The target was an integrase DNA-binding domain-containing protein from an uncultured Oscillibacter species, possibly just one domain of it. Its binding site spanned loops and a helix rich in lysine and arginine, with a small uncharged patch among them.

Target sequence: MPDKRKDSKGRTLRNDETQQPDGRYKFRYTYENGERRTVYSWKLVATDKLKDGQRGQESLREKEKRILKDLDGHIKTKRGESYS

Starting minibinder, 72 residues: MEPFSEEVLELLIEEMEEQIESLENGEPIMREVLEGVLEVGREYVRQMGDRSPRLRRTYRRFRRAVRRRFGQ

Modelled complex:
Amino acid sequence: MPDKRKDSKGRTLRNDETQQPDGRYKFRYTYENGERRTVYSWKLVATDKLKDGQRGQESLREKEKRILKDLDGHIKTKRGESYS
Amino acid sequence: MEPFSEEVLELLIEEMEEQIESLENGEPIMREVLEGVLEVGREYVRQMGDRSPRLRRTYRRFRRAVRRRFGQ
Repeated sequence: MPDKRKDSKGRTLRNDETQQPDGRYKFRYTYENGERRTVYSWKLVATDKLKDGQRGQESLREKEKRILKDLDGHIKTKRGESYS
Repeated sequence: MEPFSEEVLELLIEEMEEQIESLENGEPIMREVLEGVLEVGREYVRQMGDRSPRLRRTYRRFRRAVRRRFGQ
């Protein structure tokens, strides 16, 4: 088991999350056909601030939630339907 | 009132719960992170708290945990 990995601000990262040397957060996942995909964000969570007051950017965890929910739906329907 | 999604609400609650655990375990975490969650959480509670008792309860616990760490 991996130790609790922390980002540069002391927050616990999940197993598929890493923080790049430049500070960006990275999430890797496997899409349908075994295709590996990666998404990035300067924000780990929606509450993060980049330069003062900048709140419009999607955070990594927002992207993850949609990706994982979408993948779960695809698994349940893999026998005849694909996500369009 | 479509600006927030239930997914974002759930993510915010989960983040607060994880940070509460970290605070209770005495783990270091930057104050800026906690303040950011407090600011956004307060806005969500104002807009959506009546629709999500879990959000209100978790936010209050989180706020108290943060205050205990360095508000006193």

The binder's first helix set glutamates against target Arg14, Arg61 and Lys65. The following loop ran alongside target Lys9, and the second helix covered Thr47 in the uncharged patch.

All structures and outcomes here were computed, not measured, so real binding may differ. In each round, a script edited the best design so far, called the template.

## Round 1: Position 36

Glycine 36, a second-helix residue that only grazed target Thr47, was changed to asparagine. Relative to the starting design, this greatly strengthened the predicted association. Asn36 rested against target Thr47 and Lys49, probably filling space that glycine had left empty. This variant became the template.

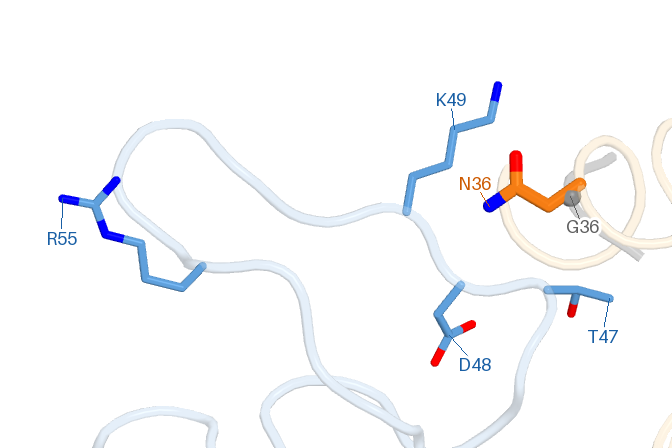
Glycine 36 to asparagine near target Thr47, Asp48, Lys49 and Arg55, with the old residue gray, the new one orange and target residues blue. The close-ups each come from a single predicted structure, whose polar contacts are dashed; only those that persist from model to model count as bonds in the text.

## Round 2: Positions 1 and 19

The edits were methionine 1 to serine and glutamine 19 to leucine. Met1 had no lasting target contact, and first-helix Gln19 brushed target Arg11. With both edits, modelled binding appeared enhanced, and both were kept. Neither position changed its contacts, and binder Ile29 stopped packing against Arg11, so the contacts did not explain the gain.

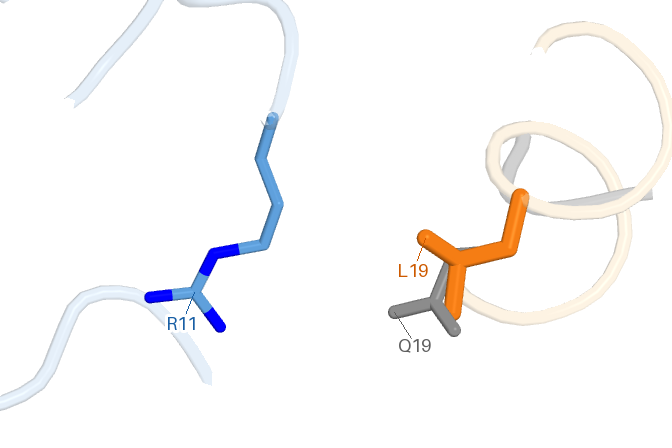
Glutamine 19 to leucine beside target Arg11.

## Round 3: Positions 7, 12 and 36

Glutamate 7 went to aspartate, leucine 12 to alanine and asparagine 36 to threonine. In the template, Glu7 lay against target Lys65, Leu12 skimmed Thr47 and Asn36 leaned on Lys49. The predicted effect on binding was negative, and the edits were dropped.

Asp7 added a salt bridge to target Lys69 and Thr36 moved to Thr47, but binder Ala12 and Val37 lost their contacts with that threonine. Poorer packing around this loop may have outweighed the new charge pair.

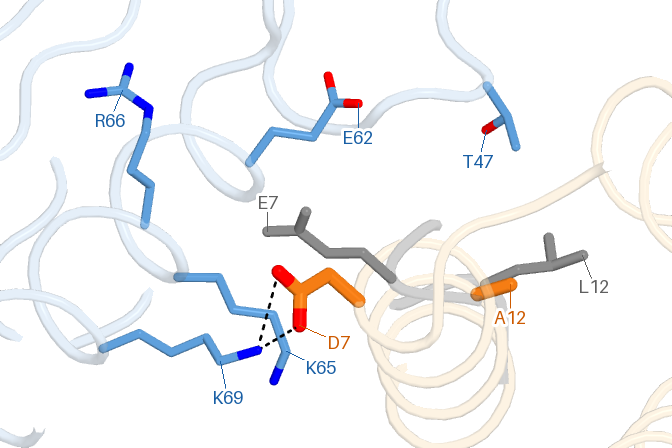
Glutamate 7 to aspartate and leucine 12 to alanine, with target Thr47, Glu62, Lys65, Arg66 and Lys69.

## Round 4: Positions 30, 36 and 40

This round changed methionine 30 to aspartate, asparagine 36 to arginine and valine 40 to glycine. Loop residue Met30 touched target Lys9 and shared a backbone hydrogen bond with it, while Asn36 met Lys49 and Val40 covered Thr47. The thing to know is that the set weakened the computed interaction and was discarded.

Asp30 and Arg36 kept their partners, but Gly40 hardly reached Thr47. Binder Val37 also left Thr47, and Glu39 lost its salt bridge to target Lys49. Glycine may have cost packing and helix stability, and arginine may have repelled the lysine.

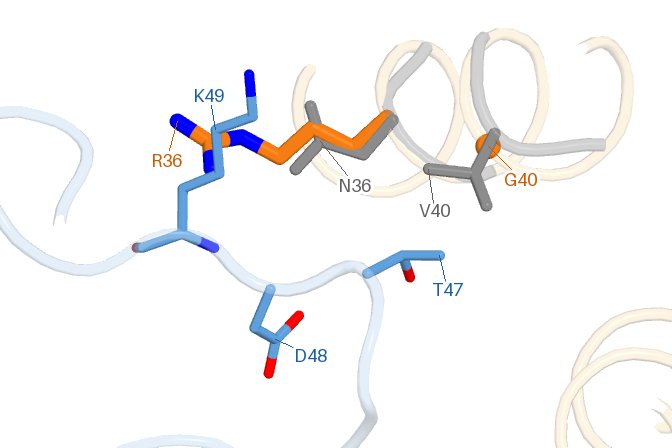
Asparagine 36 to arginine and valine 40 to glycine, near target Thr47, Asp48 and Lys49.

## Round 5: Positions 11, 18 and 36

Leucine 11 went to histidine, glutamate 18 to glutamine and asparagine 36 to lysine. Leu11 had nestled against target Glu62 and Lys65, Glu18 had formed salt bridges with Arg14 and Arg61, and Asn36 had touched Lys49. Relative to the template, predicted association was far weaker. The rejected variant could not be placed reliably, though removing an acid and adding a base plausibly suited this positive surface poorly.

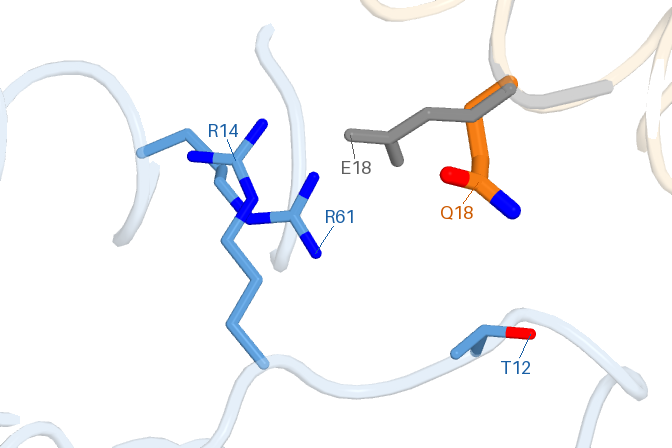
Glutamate 18 to glutamine, overlaid on the template's pose, with target Thr12, Arg14 and Arg61.

## Round 6: Position 11

The only edit was leucine 11 to phenylalanine, where the binder met Glu62 and Lys65 of the target helix. In its presence, modelled binding appeared sharply diminished, so leucine stayed.

The ring also reached target Arg61, and binder Asn36 gained a hydrogen bond to the Thr47 backbone. However, binder Glu7 came off Lys65 and Val37 off Thr47, suggesting that the extra bulk shifted how the helices sat.

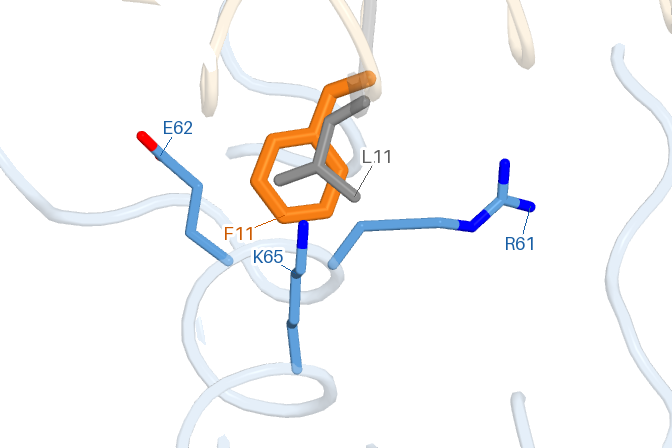
Leucine 11 to phenylalanine against target Arg61, Glu62 and Lys65.

## Round 7: Positions 8, 15 and 22

Along the first helix, valine 8 went to arginine, glutamate 15 to leucine and serine 22 to leucine. Val8 had grazed target Ala46 and Glu62, and Ser22 had grazed Lys6 and Thr12. Glu15 had sat against target Val45 and Thr47, hydrogen bonding to the latter.

The computed effect was strongly negative, and none was kept. No dependable complex emerged, but leucine could not have made Glu15's side-chain hydrogen bond, which was one possible cause.

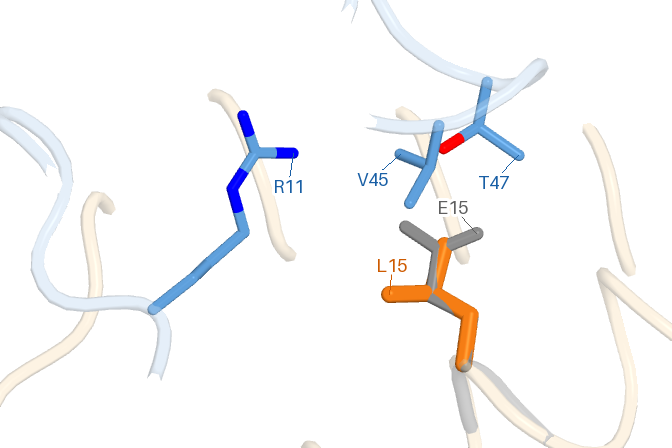
Glutamate 15 to leucine, laid onto the template's pose, with target Arg11, Val45 and Thr47.

## Round 8: Positions 28, 32 and 33

Around the start of the second helix, proline 28 went to valine, glutamate 32 to tryptophan and valine 33 to glutamate. Pro28 had skimmed target Gly10, Glu32 had paired with Lys9, and Val33 had rested on Lys9 and Arg11.

The upshot was a much weaker predicted interaction, and the template stood. The binder's placement was uncertain, though losing both a salt bridge and nonpolar packing around Lys9 could have been responsible.

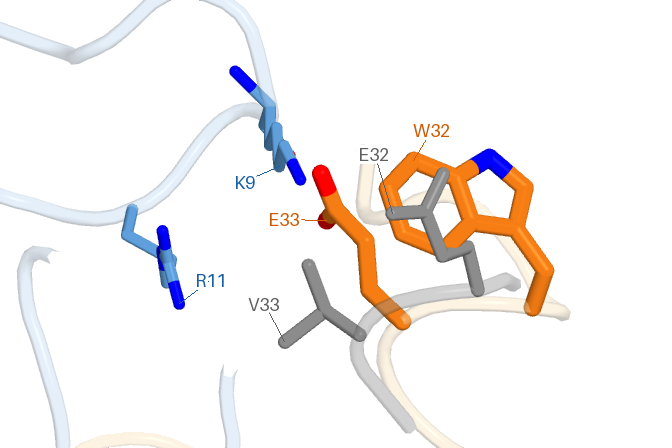
Glutamate 32 to tryptophan and valine 33 to glutamate, superimposed on the template's pose beside target Lys9 and Arg11.

## Round 9: Positions 7 and 19

Glutamate 7, which lay on target Lys65, went to lysine, and leucine 19, which brushed Arg11, went to aspartate. Compared with the template, the pair weakened the modelled association and was set aside. Lys7 sat close to target Lys69, and Asp19 made no lasting contact, although binder Ile29 regained Arg11. Repulsion between the lysines likely contributed.

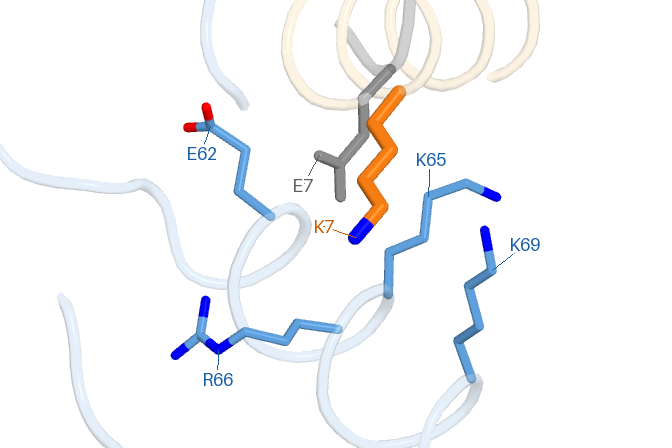
Glutamate 7 to lysine near target Glu62, Lys65, Arg66 and Lys69.

## Round 10: Position 28

Proline 28, lightly touching target Gly10 from the binder's loop, was changed to asparagine. Predicted binding appeared essentially unaffected, and proline was retained. Asn28 only grazed target Lys9 and Gly10, consistent with a peripheral position. Binder Glu7 gained a salt bridge to Lys69 and Ile29 met Arg11, without evident benefit.

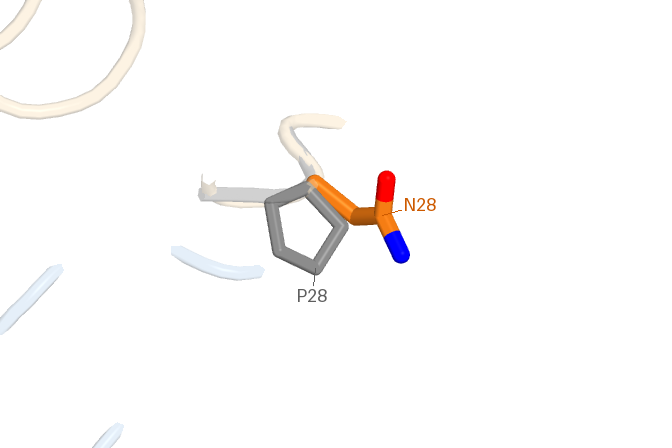
Proline 28 to asparagine, with no target residue near enough to draw.

## Round 11: Positions 37, 43 and 50

In the second helix, valine 37 went to alanine, glutamate 43 to alanine and aspartate 50 to arginine. Only Val37 had a consistent target contact, with Thr47. The effect on computed binding was positive, and all three edits entered the template.

Ala37 scarcely reached Thr47 and the others remained off the interface, so the contacts offered no clear reason. Better helix formation was a possibility, since alanine and arginine favor helices more than valine and aspartate do.

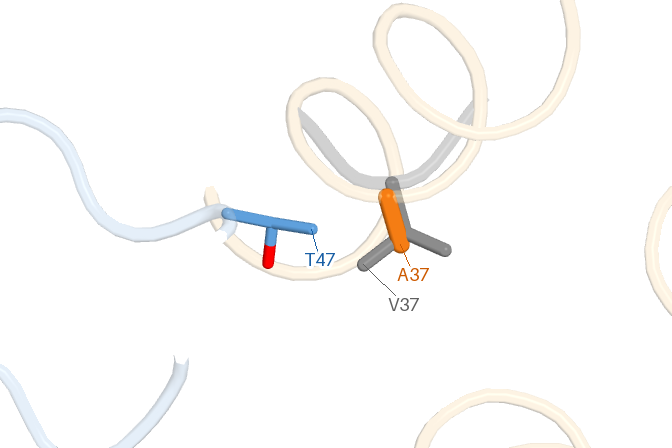
Valine 37 to alanine beside target Thr47.

## Round 12: Positions 12, 14 and 40

The edits were leucine 12 to arginine, glutamate 14 to methionine and valine 40 to alanine. Leu12 had grazed target Thr47, Val40 had pressed against it, and Glu14 had paired with Arg14. What mattered was that the predicted interaction weakened drastically, so the set was dropped. No trustworthy arrangement was found, but a missing salt bridge and thinner cover over Thr47 were plausible costs.

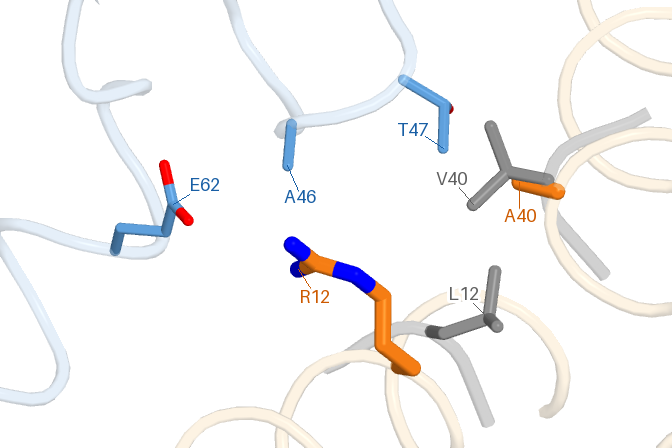
Leucine 12 to arginine and valine 40 to alanine, placed on the template's pose with target Ala46, Thr47 and Glu62.

## Round 13: Position 29

Isoleucine 29, a loop residue now resting on target Gly10, was changed to tyrosine. Relative to the template, this greatly weakened the computed association and was not adopted.

Tyr29 lay on target Arg11 instead. Binder Val8 gained contact with Glu62, but the salt bridges from Glu14 to target Arg14 and from Glu27 to target Lys4 disappeared. The larger ring probably nudged the binder out of alignment.

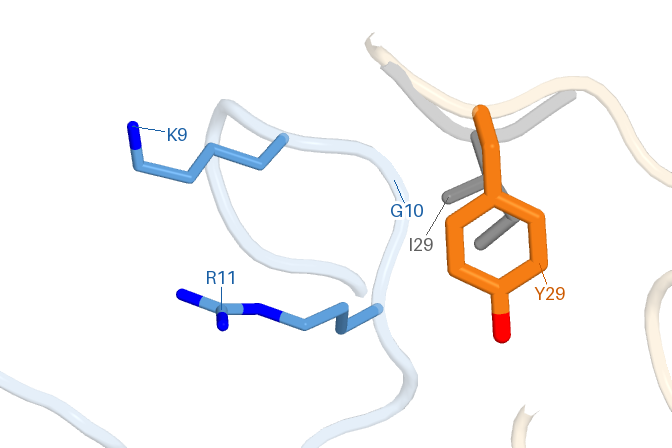
Isoleucine 29 to tyrosine near target Lys9, Gly10 and Arg11.

## Round 14: Position 18

Glutamate 18, which bridged target Arg14 and Arg61, went to tryptophan. With this edit, predicted binding appeared diminished, and glutamate stayed.

Trp18 lay against target Arg11, as did binder Ile29, which left Gly10. Binder Glu14 and Glu27 also lost their bridges to Arg14 and Lys4. Aromatic packing apparently could not replace this network of charges.

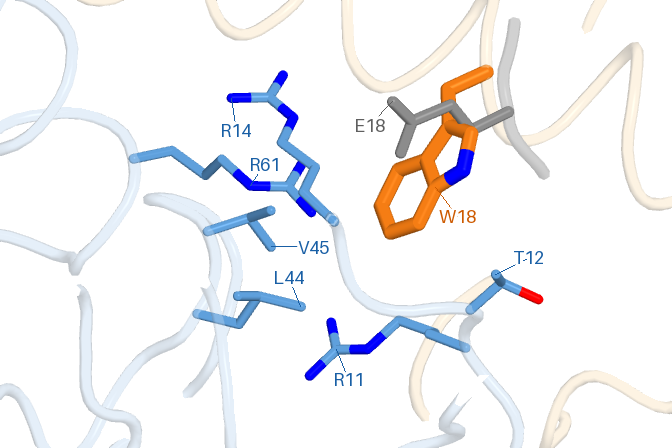
Glutamate 18 to tryptophan among target Arg11, Thr12, Arg14, Leu44, Val45 and Arg61.

## Round 15: Positions 10 and 15

Glutamate 10, paired with target Lys65, went to leucine, and glutamate 15, seated on Val45 and Thr47, went to proline. The modelled effect was strongly negative, and neither was kept.

Leu10 found no stable partner, and Pro15 held only Val45. Binder Glu27 lost target Lys4 and Asn36 lost Thr47, although Glu7 paired with Lys69. Besides the lost polar contacts, proline may have distorted the first helix.

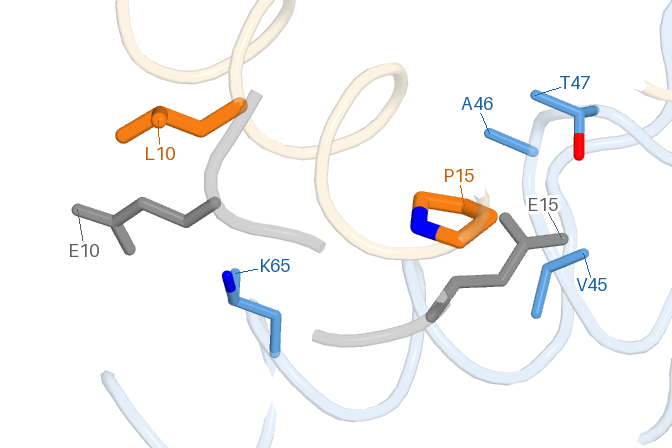
Glutamate 15 to proline and glutamate 10 to leucine, with target Val45, Ala46, Thr47 and Lys65.

## Round 16: Positions 14, 15 and 32

Glutamate 14 went to glutamine, glutamate 15 to methionine and glutamate 32 to aspartate. They had made polar contacts with target Arg14, Thr47 and Lys9, respectively. The main point was a far weaker predicted interaction, which left the template in place. The variant had no reliable binding position, perhaps because two acids were neutralized and another shortened.

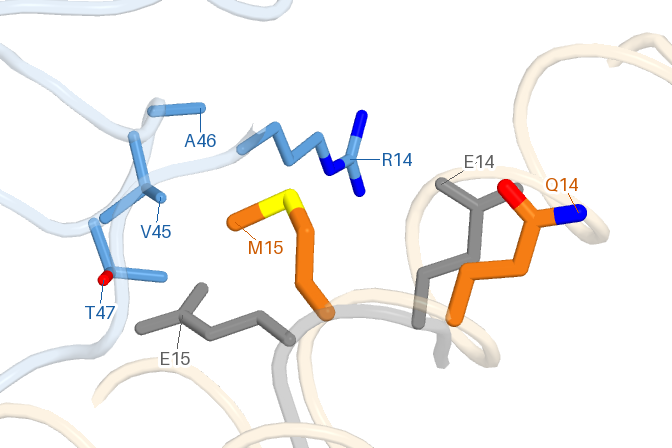
Glutamate 15 to methionine and glutamate 14 to glutamine, overlaid on the template's pose with target Arg14, Val45, Ala46 and Thr47.

## Round 17: Position 30

Methionine 30, beside target Lys9, was changed to aspartate, this time alone. Relative to the template, the edit did not appreciably alter predicted association, and it was not carried forward. Asp30 kept both the packing and the backbone hydrogen bond, which presumably depended little on the side chain. That pointed to positions 36 and 40 as the likelier trouble in round 4.

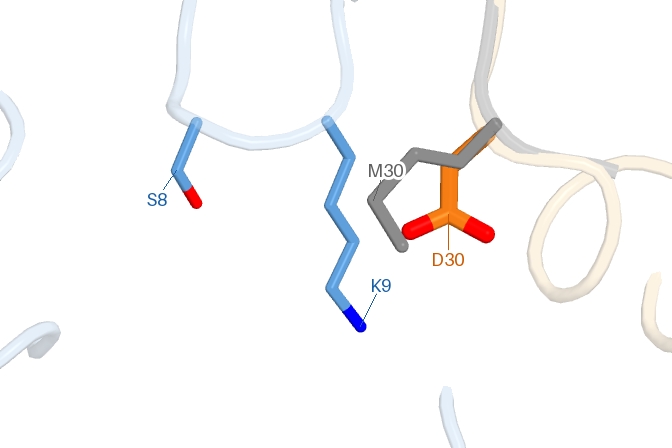
Methionine 30 to aspartate beside target Ser8 and Lys9.

## The resulting design and its lessons

The best design came from round 11: SEPFSEEVLELLIEEMEELIESLENGEPIMREVLENALEVGRAYVRQMGRRSPRLRRTYRRFRRAVRRRFGQ

It carried the new residues Ser1, Leu19, Asn36, Ala37, Ala43 and Arg50, and was predicted to bind far better than the start, with a confidently modelled interface.

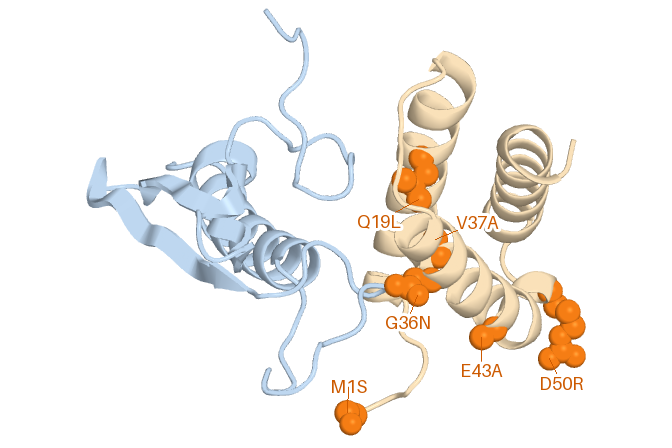
The final complex, with the target pale blue, the binder pale orange and side chains differing from the start as orange spheres.

The predictions favored an acidic binder face, with Glu10 at target Lys65, Glu14 at Arg14, Glu18 at Arg14 and Arg61, Glu27 at Lys4 and Lys6, Glu32 at Lys9 and Glu39 at Lys49. Of these, only Glu18 was edited alone. Around target Thr47 they favored Glu15's hydrogen bond and packing by Val40 and Asn36, the only edit shown to help by itself.

Elsewhere they favored aliphatic side chains of modest size, with Leu11 on the target helix and Ile29 and Val33 along the target's Lys9 loop. Binder position 28 tolerated asparagine, and position 30 tolerated aspartate. The predictions argued against the aromatics tried at positions 11, 18 and 29 and, less certainly because those edits came in groups, against added positive charge at the interface, a smaller side chain at 40 and proline within the first helix.